Mutating an antibody Fv against a Cro/Cl family transcriptional regulator

The target is a bacterial Cro/Cl family transcriptional regulator: MKLNLKRIKAERIANGLTQADVAEALKITRSSYALRENGHTNWTIDNLTSFCKLIGLGPNEIGIFFLDNPFERSNKAG

The starting Fv, with its heavy chain (HC) and light chain (LC) each numbered sequentially: VH: QVQLQQSGAELVKPGASVKISCKASGYTFDDEVMNWVKQRPGKGLEWIGQIFPEFDIINYNGKFKGKATLTADKSSSTAYMQFSSLTSEDSAVYFCARQDDGIFEAMDYWGQGTTLTVSS VL: DIQMTQTTSSLSASLGDRVSISCRASQDIGYDLNWYQQKPDGTVKLLIHYASTLQSGVPSRFSGSGFGTDYSLTITNLEQEDIATYFCQQGYRALYTFGAGTKLEIK

Here is the predicted structure of the unmutated complex.
Amino acid sequence: MKLNLKRIKAERIANGLTQADVAEALKITRSSYALRENGHTNWTIDNLTSFCKLIGLGPNEIGIFFLDNPFERSNKAG
Amino acid sequence: QVQLQQSGAELVKPGASVKISCKASGYTFDDEVMNWVKQRPGKGLEWIGQIFPEFDIINYNGKFKGKATLTADKSSSTAYMQFSSLTSEDSAVYFCARQDDGIFEAMDYWGQGTTLTVSS
Amino acid sequence: DIQMTQTTSSLSASLGDRVSISCRASQDIGYDLNWYQQKPDGTVKLLIHYASTLQSGVPSRFSGSGFGTDYSLTITNLEQEDIATYFCQQGYRALYTFGAGTKLEIK
């Protein structure tokens, strides 16, 4: 299971957040956040959980950030 | 080599609309945020907004909401900024500038600028 | 909104001089301060990001320093090509804001 870093970046931008905003919420440095967003450092579960909370997503919605998520989005029609 | 080529100067009347283009080359257009910046003489630089083309995600400076519309055409690697209901306050040079999130959202490449003159 | 202040609007210096251009933020922005150069023909390029990190291809006579609210851009051994206006910009909050610019002239 692989983390979709472009989706994370997209959700940050959609919520009007800078990398500094997210770093503050995750309680890491801005440099540490940038390394995670560009793939040089792995995200922890705590990082991802805090990010979801920041952008208003519940724990059951964390799957949208994984490339092989089995759930379809509610706005897609079959 | 990253290049941002903007459309040419515009001379328009108040109340008109204009669409400024910014054609990108030398990188994957969809993957990077494009910013738009206004420069008036003596007024400095103002950030208008940004677009992330991969997902069509747009953030505006609230001052420019309803005035500017940002779009992108991924197939032509071109960002657009459209103004409506132009006034003399909109006369300025407008830049597109690529954002590189690997260097902390700095604007690492800029277009040459497009001069917009709104004259009655 | 975070205001960026460059109190010196213009600066004259001689070839070979060392100059410093100041920038102050209205609140703590850490290292999230960028410097841009706008040449007389209007072209803009990024010189320094994250307060002190020099962009590739920028001469080493350019340097940046600062943290929190006070920042400076230093140019040593001034050359004719350094005639430009220099802007600081904060990347800390999404309403990105710029200083008014400092125009450097060589006498």

All structures and outcomes here are computer predictions, and no binding was measured.

What does HC F52E do to predicted affinity for the target? It reduces it sharply. In the parent sequence, this CDR-H2 phenylalanine rests against target K9, A10 and I13, whereas the variant cannot be placed on the target with confidence. A charged carboxylate is probably a poor cover for this largely nonpolar helix face, even with a lysine nearby.

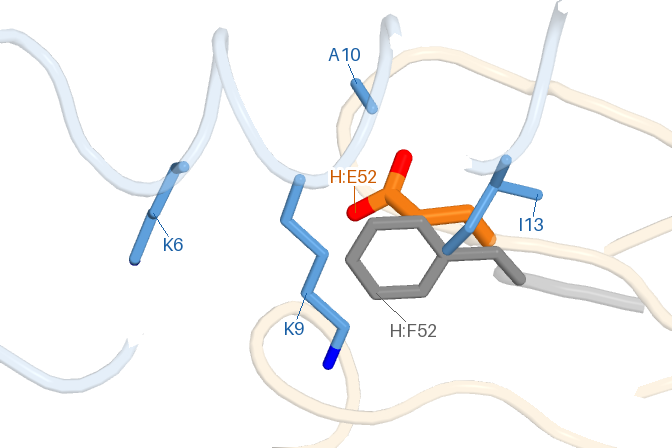
HC F52E beside target K6, K9, A10 and I13, with the old side chain in gray, the new one in orange and target residues in blue. Throughout, dashed lines are the polar contacts of just the one model drawn; the text follows the consensus of the predictions, so the two can differ.

Does HC D101Y improve or worsen modelled binding? It worsens it greatly. The CDR-H3 aspartate forms salt bridges with target K9 and R12 and a backbone hydrogen bond with Q19, although it lies near the like-charged E37. With tyrosine, no reliable binding mode emerges. Losing the charge pairs, adding a bulky ring, or both could be responsible.

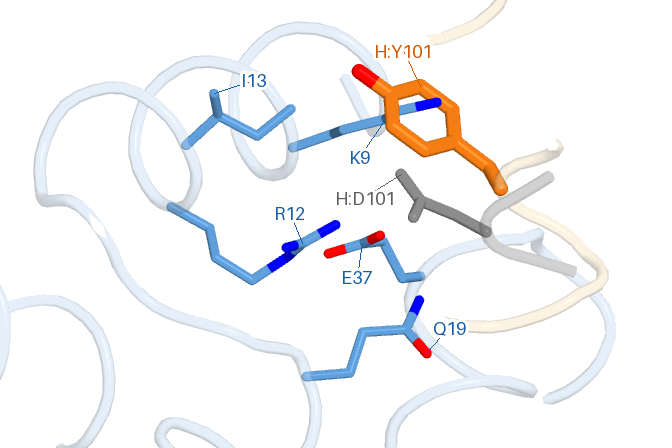
HC D101Y laid onto the parent's pose, near target K9, R12, Q19 and E37.

Does the LC R93Y variant represent an improvement in predicted binding? No, it is a large regression. The CDR-L3 arginine pairs with two target acids, D21 and E24, and without it the position of the Fv becomes uncertain. A neutral tyrosine cannot make those salt bridges, which suggests that this patch needs a positive partner.

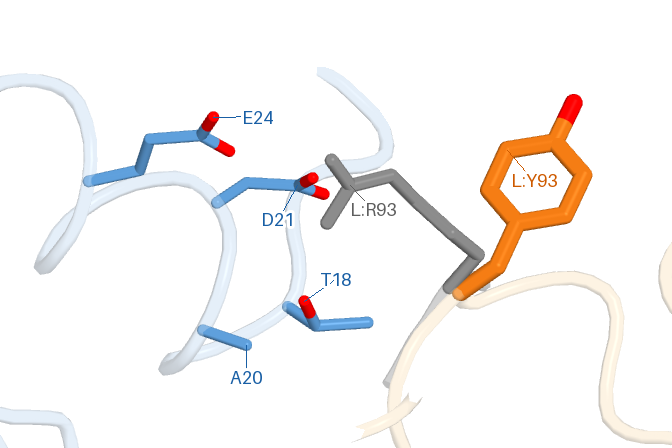
LC R93Y laid onto the parent's pose, near target D21 and E24.

Is HC F52Q a gain, a loss or neutral for computed binding? It is a heavy loss. Once again, removing the ring that covers target K9, A10 and I13 leaves no dependable complex. Glutamine is uncharged yet fares as poorly as glutamate, so the likely problem in both variants is the missing hydrophobic surface.

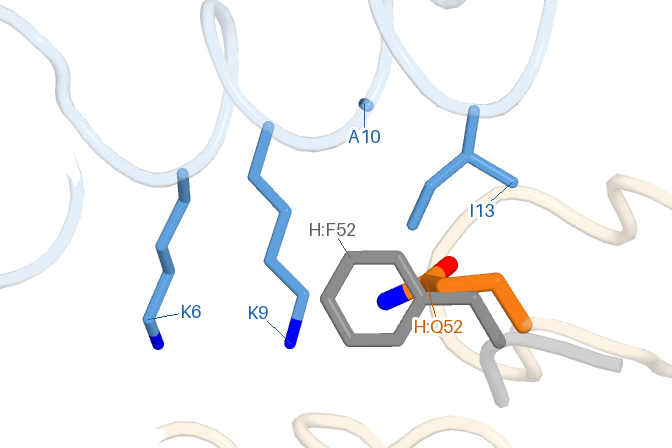
HC F52Q beside target K6, K9, A10 and I13.

Is HC G102H likely to hurt the interaction with the target? No, it is predicted to help. The CDR-H3 glycine only grazes target N38, while histidine lies against it and forms a hydrogen bond. A polar ring seems well suited to reaching this amide. The variant becomes the parent sequence.

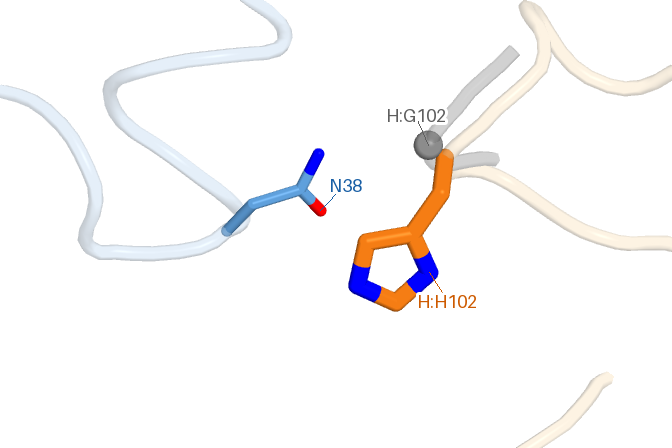
HC G102H beside target N38.

What does HC D101E do to predicted affinity? It reduces it. Glutamate keeps the salt bridges to target K9 and R12 and the backbone bond to Q19, and it still sits near E37. However, HC F104 loses its contacts with target R30 and A34. The extra methylene may displace the rest of CDR-H3, so length appears to matter along with charge. Aspartate stays.

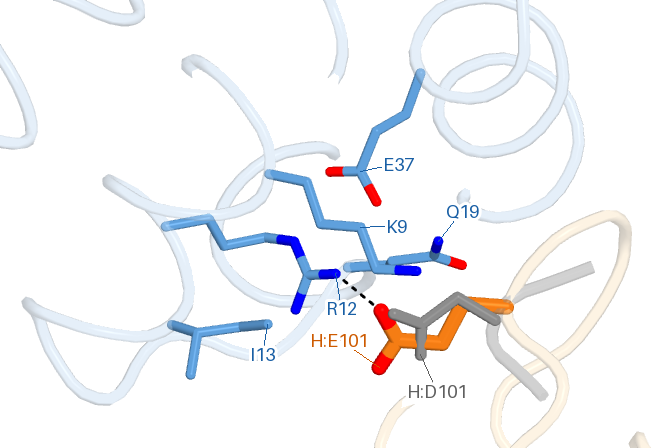
HC D101E among target K9, R12, Q19 and E37.

Do LC G91N and LC A94L together improve or worsen modelled binding? They improve it greatly. In CDR-L3, asparagine retains the glycine's backbone hydrogen bond to target R30, and leucine settles against target G16, where alanine only brushed G16 and T18. A target glycine leaves its backbone exposed, which may suit a larger nonpolar neighbour.

The heavy chain adjusts too. HC V33 now meets target I13, HC E54 trades packing on K6 for a salt bridge, HC F55 exchanges R7 for F71, and HC D101 loses its backbone bond to Q19. Neither mutation is tested alone, so the credit belongs to the pair, and both enter the parent sequence.

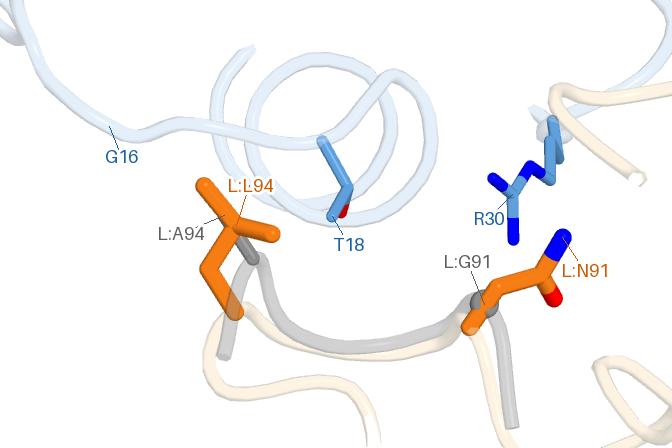
LC G91N and LC A94L near target G16, T18 and R30.

Does LC Y96F represent an improvement in predicted binding? No, binding is about the same. Either ring makes only glancing contact with target T18, so the hydroxyl of this CDR-L3 tyrosine seems to contribute little. HC D101 recovers its backbone bond to target Q19 without evident benefit, and the parent sequence is unchanged.

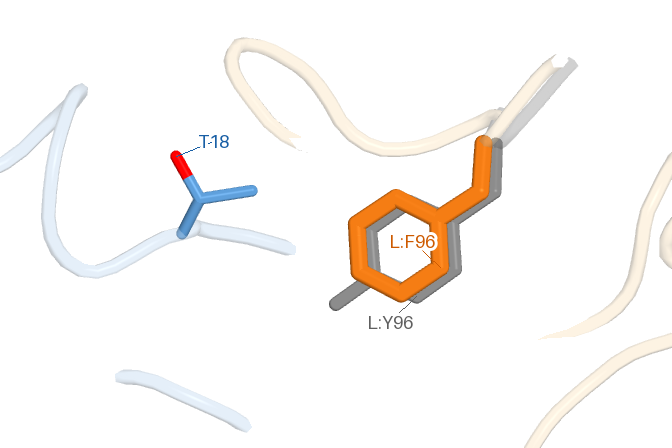
LC Y96F beside target T18.

Is HC F104Q a gain, a loss or neutral for computed binding? It is neutral. The CDR-H3 phenylalanine lies across target R30, S31 and A34. Glutamine gives up S31 and A34 but keeps both the packing and the backbone hydrogen bond at R30, which may be the contacts that count. The mutation is not carried forward.

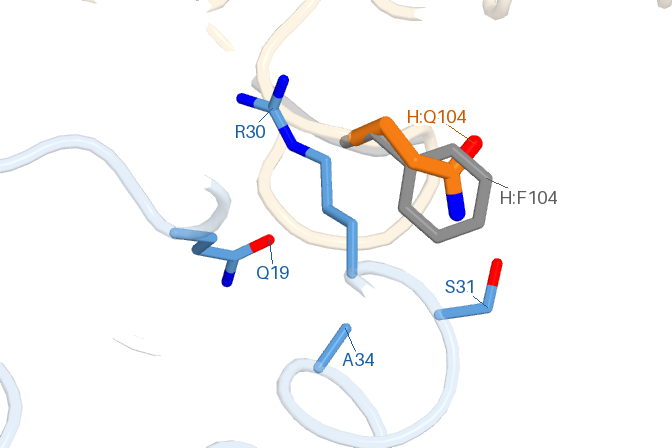
HC F104Q near target R30, S31 and A34.

Is LC L94Y likely to hurt the interaction? Yes, the prediction is that it does. Tyrosine reaches beyond target G16 to L17 and T18, but the heavy chain loses ground. HC V33 leaves target I13, HC N59 loses its hydrogen bond to the I13 backbone, and HC E54 reverts from a salt bridge with K6 to packing. The larger ring may nudge the target away from these residues, and leucine is retained.

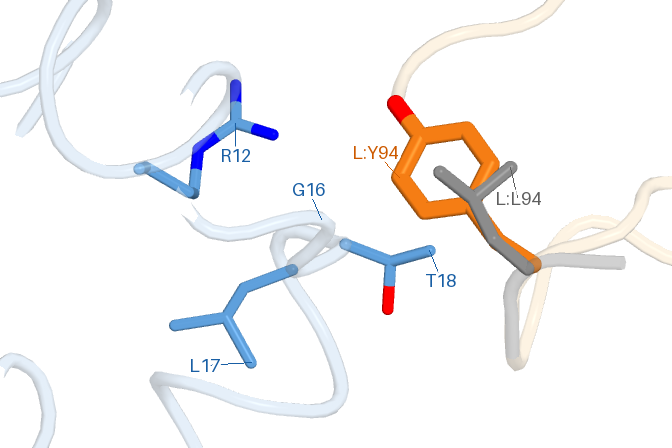
LC L94Y near target G16, L17 and T18.

What does HC I57P do to predicted affinity? It leaves it essentially alone. This CDR-H2 isoleucine contacts target A10, I13, A14 and F71, and proline keeps all but F71. Nearby, HC F55 regains target R7, while HC E54 swaps its K6 salt bridge for packing. A compact nonpolar side chain appears sufficient, though the parent sequence keeps isoleucine.

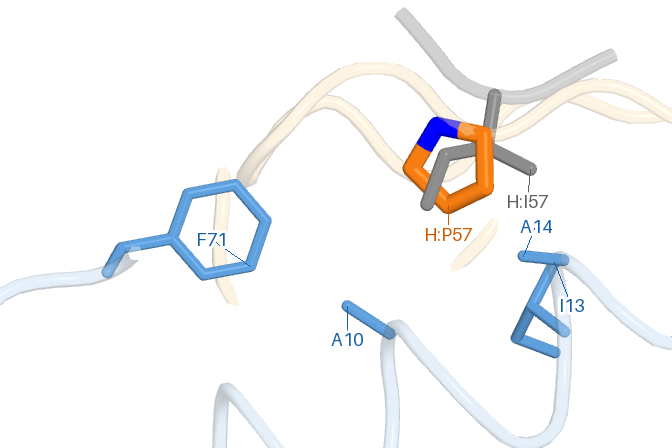
HC I57P against target A10, I13, A14 and F71.

Does HC N59G improve or worsen modelled binding? It worsens it. The CDR-H2 asparagine hydrogen-bonds to the backbone of target I13, whereas glycine makes no lasting contact. HC F55 and HC I57 also lose touch with target F71. The amide probably helps hold this part of the antibody against the target helix, and it stays.

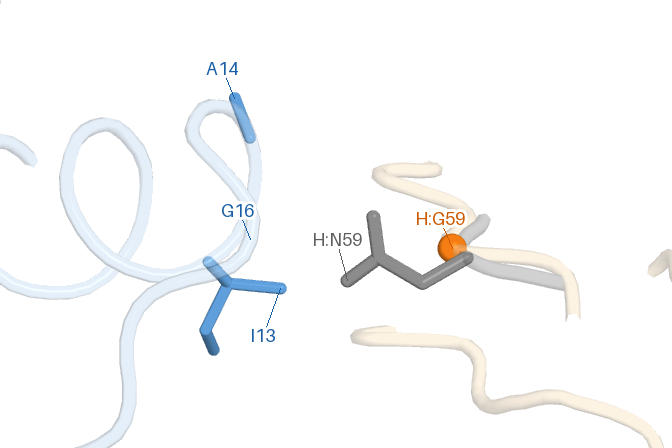
HC N59G near target I13, A14 and G16.

Does HC E105H represent an improvement in predicted binding? No, it is neither better nor worse. The CDR-H3 glutamate's salt bridges to target R12 and R30 disappear, but histidine preserves the contacts with T18 and Q19 and leans on R30. HC F104 lets go of target R30 and S31, while HC D101, HC H102 and HC I103 gain backbone hydrogen bonds to Q19, N38 and R30, respectively. These may offset the lost charge pairs. The parent sequence keeps glutamate.

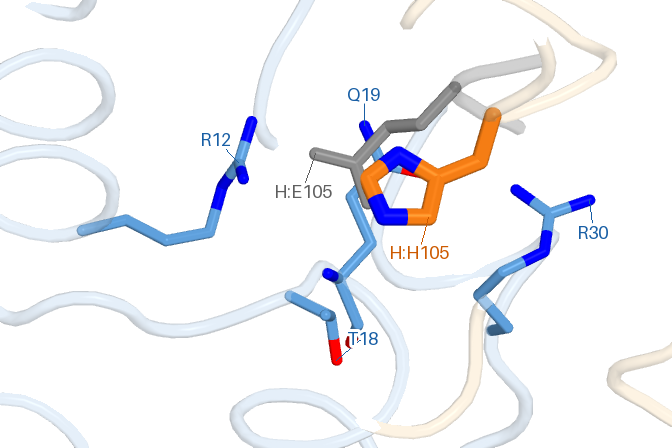
HC E105H among target R12, T18, Q19 and R30.

Is LC Y92F a gain, a loss or neutral for computed binding? It is neutral. Phenylalanine keeps this CDR-L3 residue's backbone hydrogen bond to target T18 and its packing on A20, but loses the tyrosine's packing and hydrogen bond at E24. HC F55 and HC I57 also slip off target F71. These contacts seem dispensable here, but with no gain, tyrosine remains.

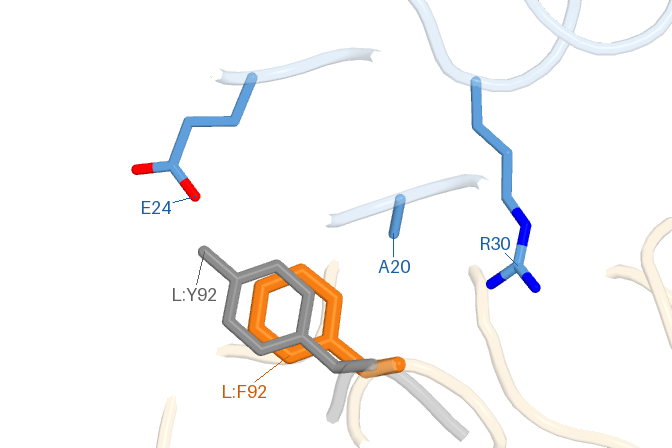
LC Y92F near target A20, E24 and R30.

Is LC N91T likely to hurt the interaction? No, it is expected to help. Threonine keeps the backbone hydrogen bond to target R30 and adds one through its side chain, while HC D101 regains its backbone bond to Q19. The short hydroxyl side chain is probably better placed than the amide to meet the arginine. The variant becomes the parent sequence.

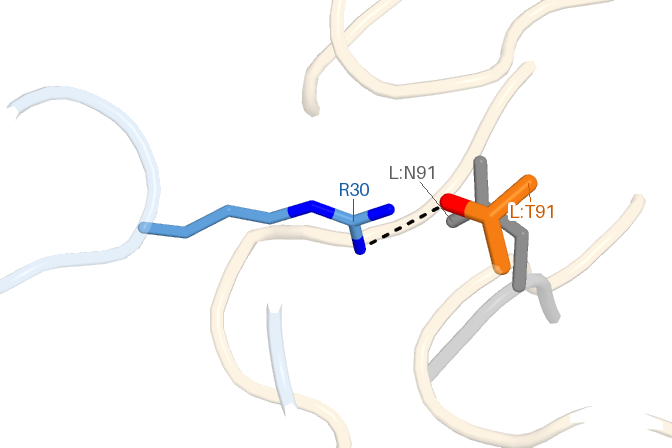
LC N91T beside target R30.

What does LC Y92R do to predicted affinity? It makes little difference. Arginine forms a salt bridge with target E24, replacing the tyrosine's hydrogen bond there and its packing on A20 and E24. The backbone bond to target T18 survives with tyrosine, phenylalanine and arginine alike, which may explain this position's tolerance. The mutation is not kept.

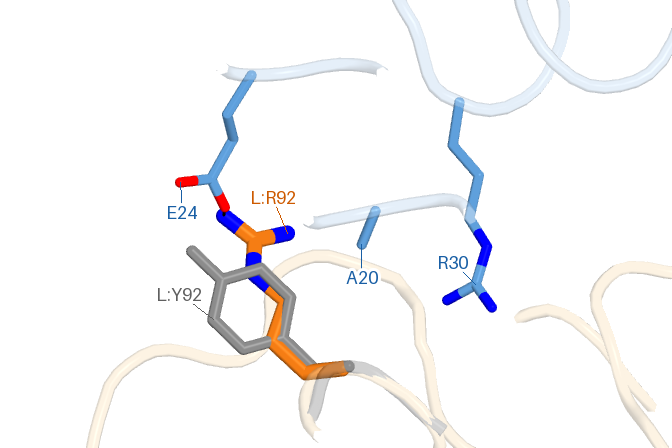
LC Y92R near target A20, E24 and R30.

The best design carries HC G102H, LC G91T (by way of asparagine) and LC A94L. Its interface is modelled with confidence, and it is predicted to bind far better than the starting Fv: VH: QVQLQQSGAELVKPGASVKISCKASGYTFDDEVMNWVKQRPGKGLEWIGQIFPEFDIINYNGKFKGKATLTADKSSSTAYMQFSSLTSEDSAVYFCARQDDHIFEAMDYWGQGTTLTVSS VL: DIQMTQTTSSLSASLGDRVSISCRASQDIGYDLNWYQQKPDGTVKLLIHYASTLQSGVPSRFSGSGFGTDYSLTITNLEQEDIATYFCQQTYRLLYTFGAGTKLEIK

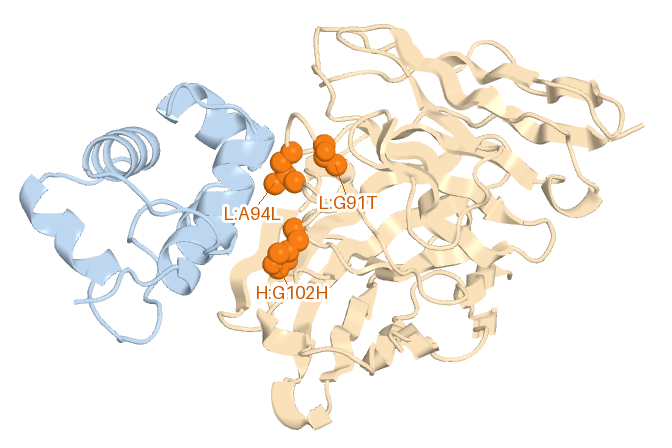
The whole final complex, with the target in pale blue, the binder in pale orange and the side chains that differ from the start as orange spheres.

Against this target, the predictions favor a hydrophobic ring at HC 52 over target K9, A10 and I13, a short acid at HC 101 for K9 and R12, and a positive side chain at LC 93 for D21 and E24. Around these, they favor asparagine at HC 59 for the target I13 backbone, histidine at HC 102 against N38, and threonine at LC 91 for R30. A medium-sized nonpolar residue suits LC 94 beside target G16, although leucine's benefit is seen only as part of a pair.

HC 57, HC 104, HC 105, LC 92 and LC 96 tolerate the replacements tried, without predicted gain. The changes to avoid are glutamate or glutamine at HC 52, a longer or aromatic side chain at HC 101, loss of the charge at LC 93, glycine at HC 59, and a bulky ring at LC 94, where extra local contact appears to cost contacts elsewhere.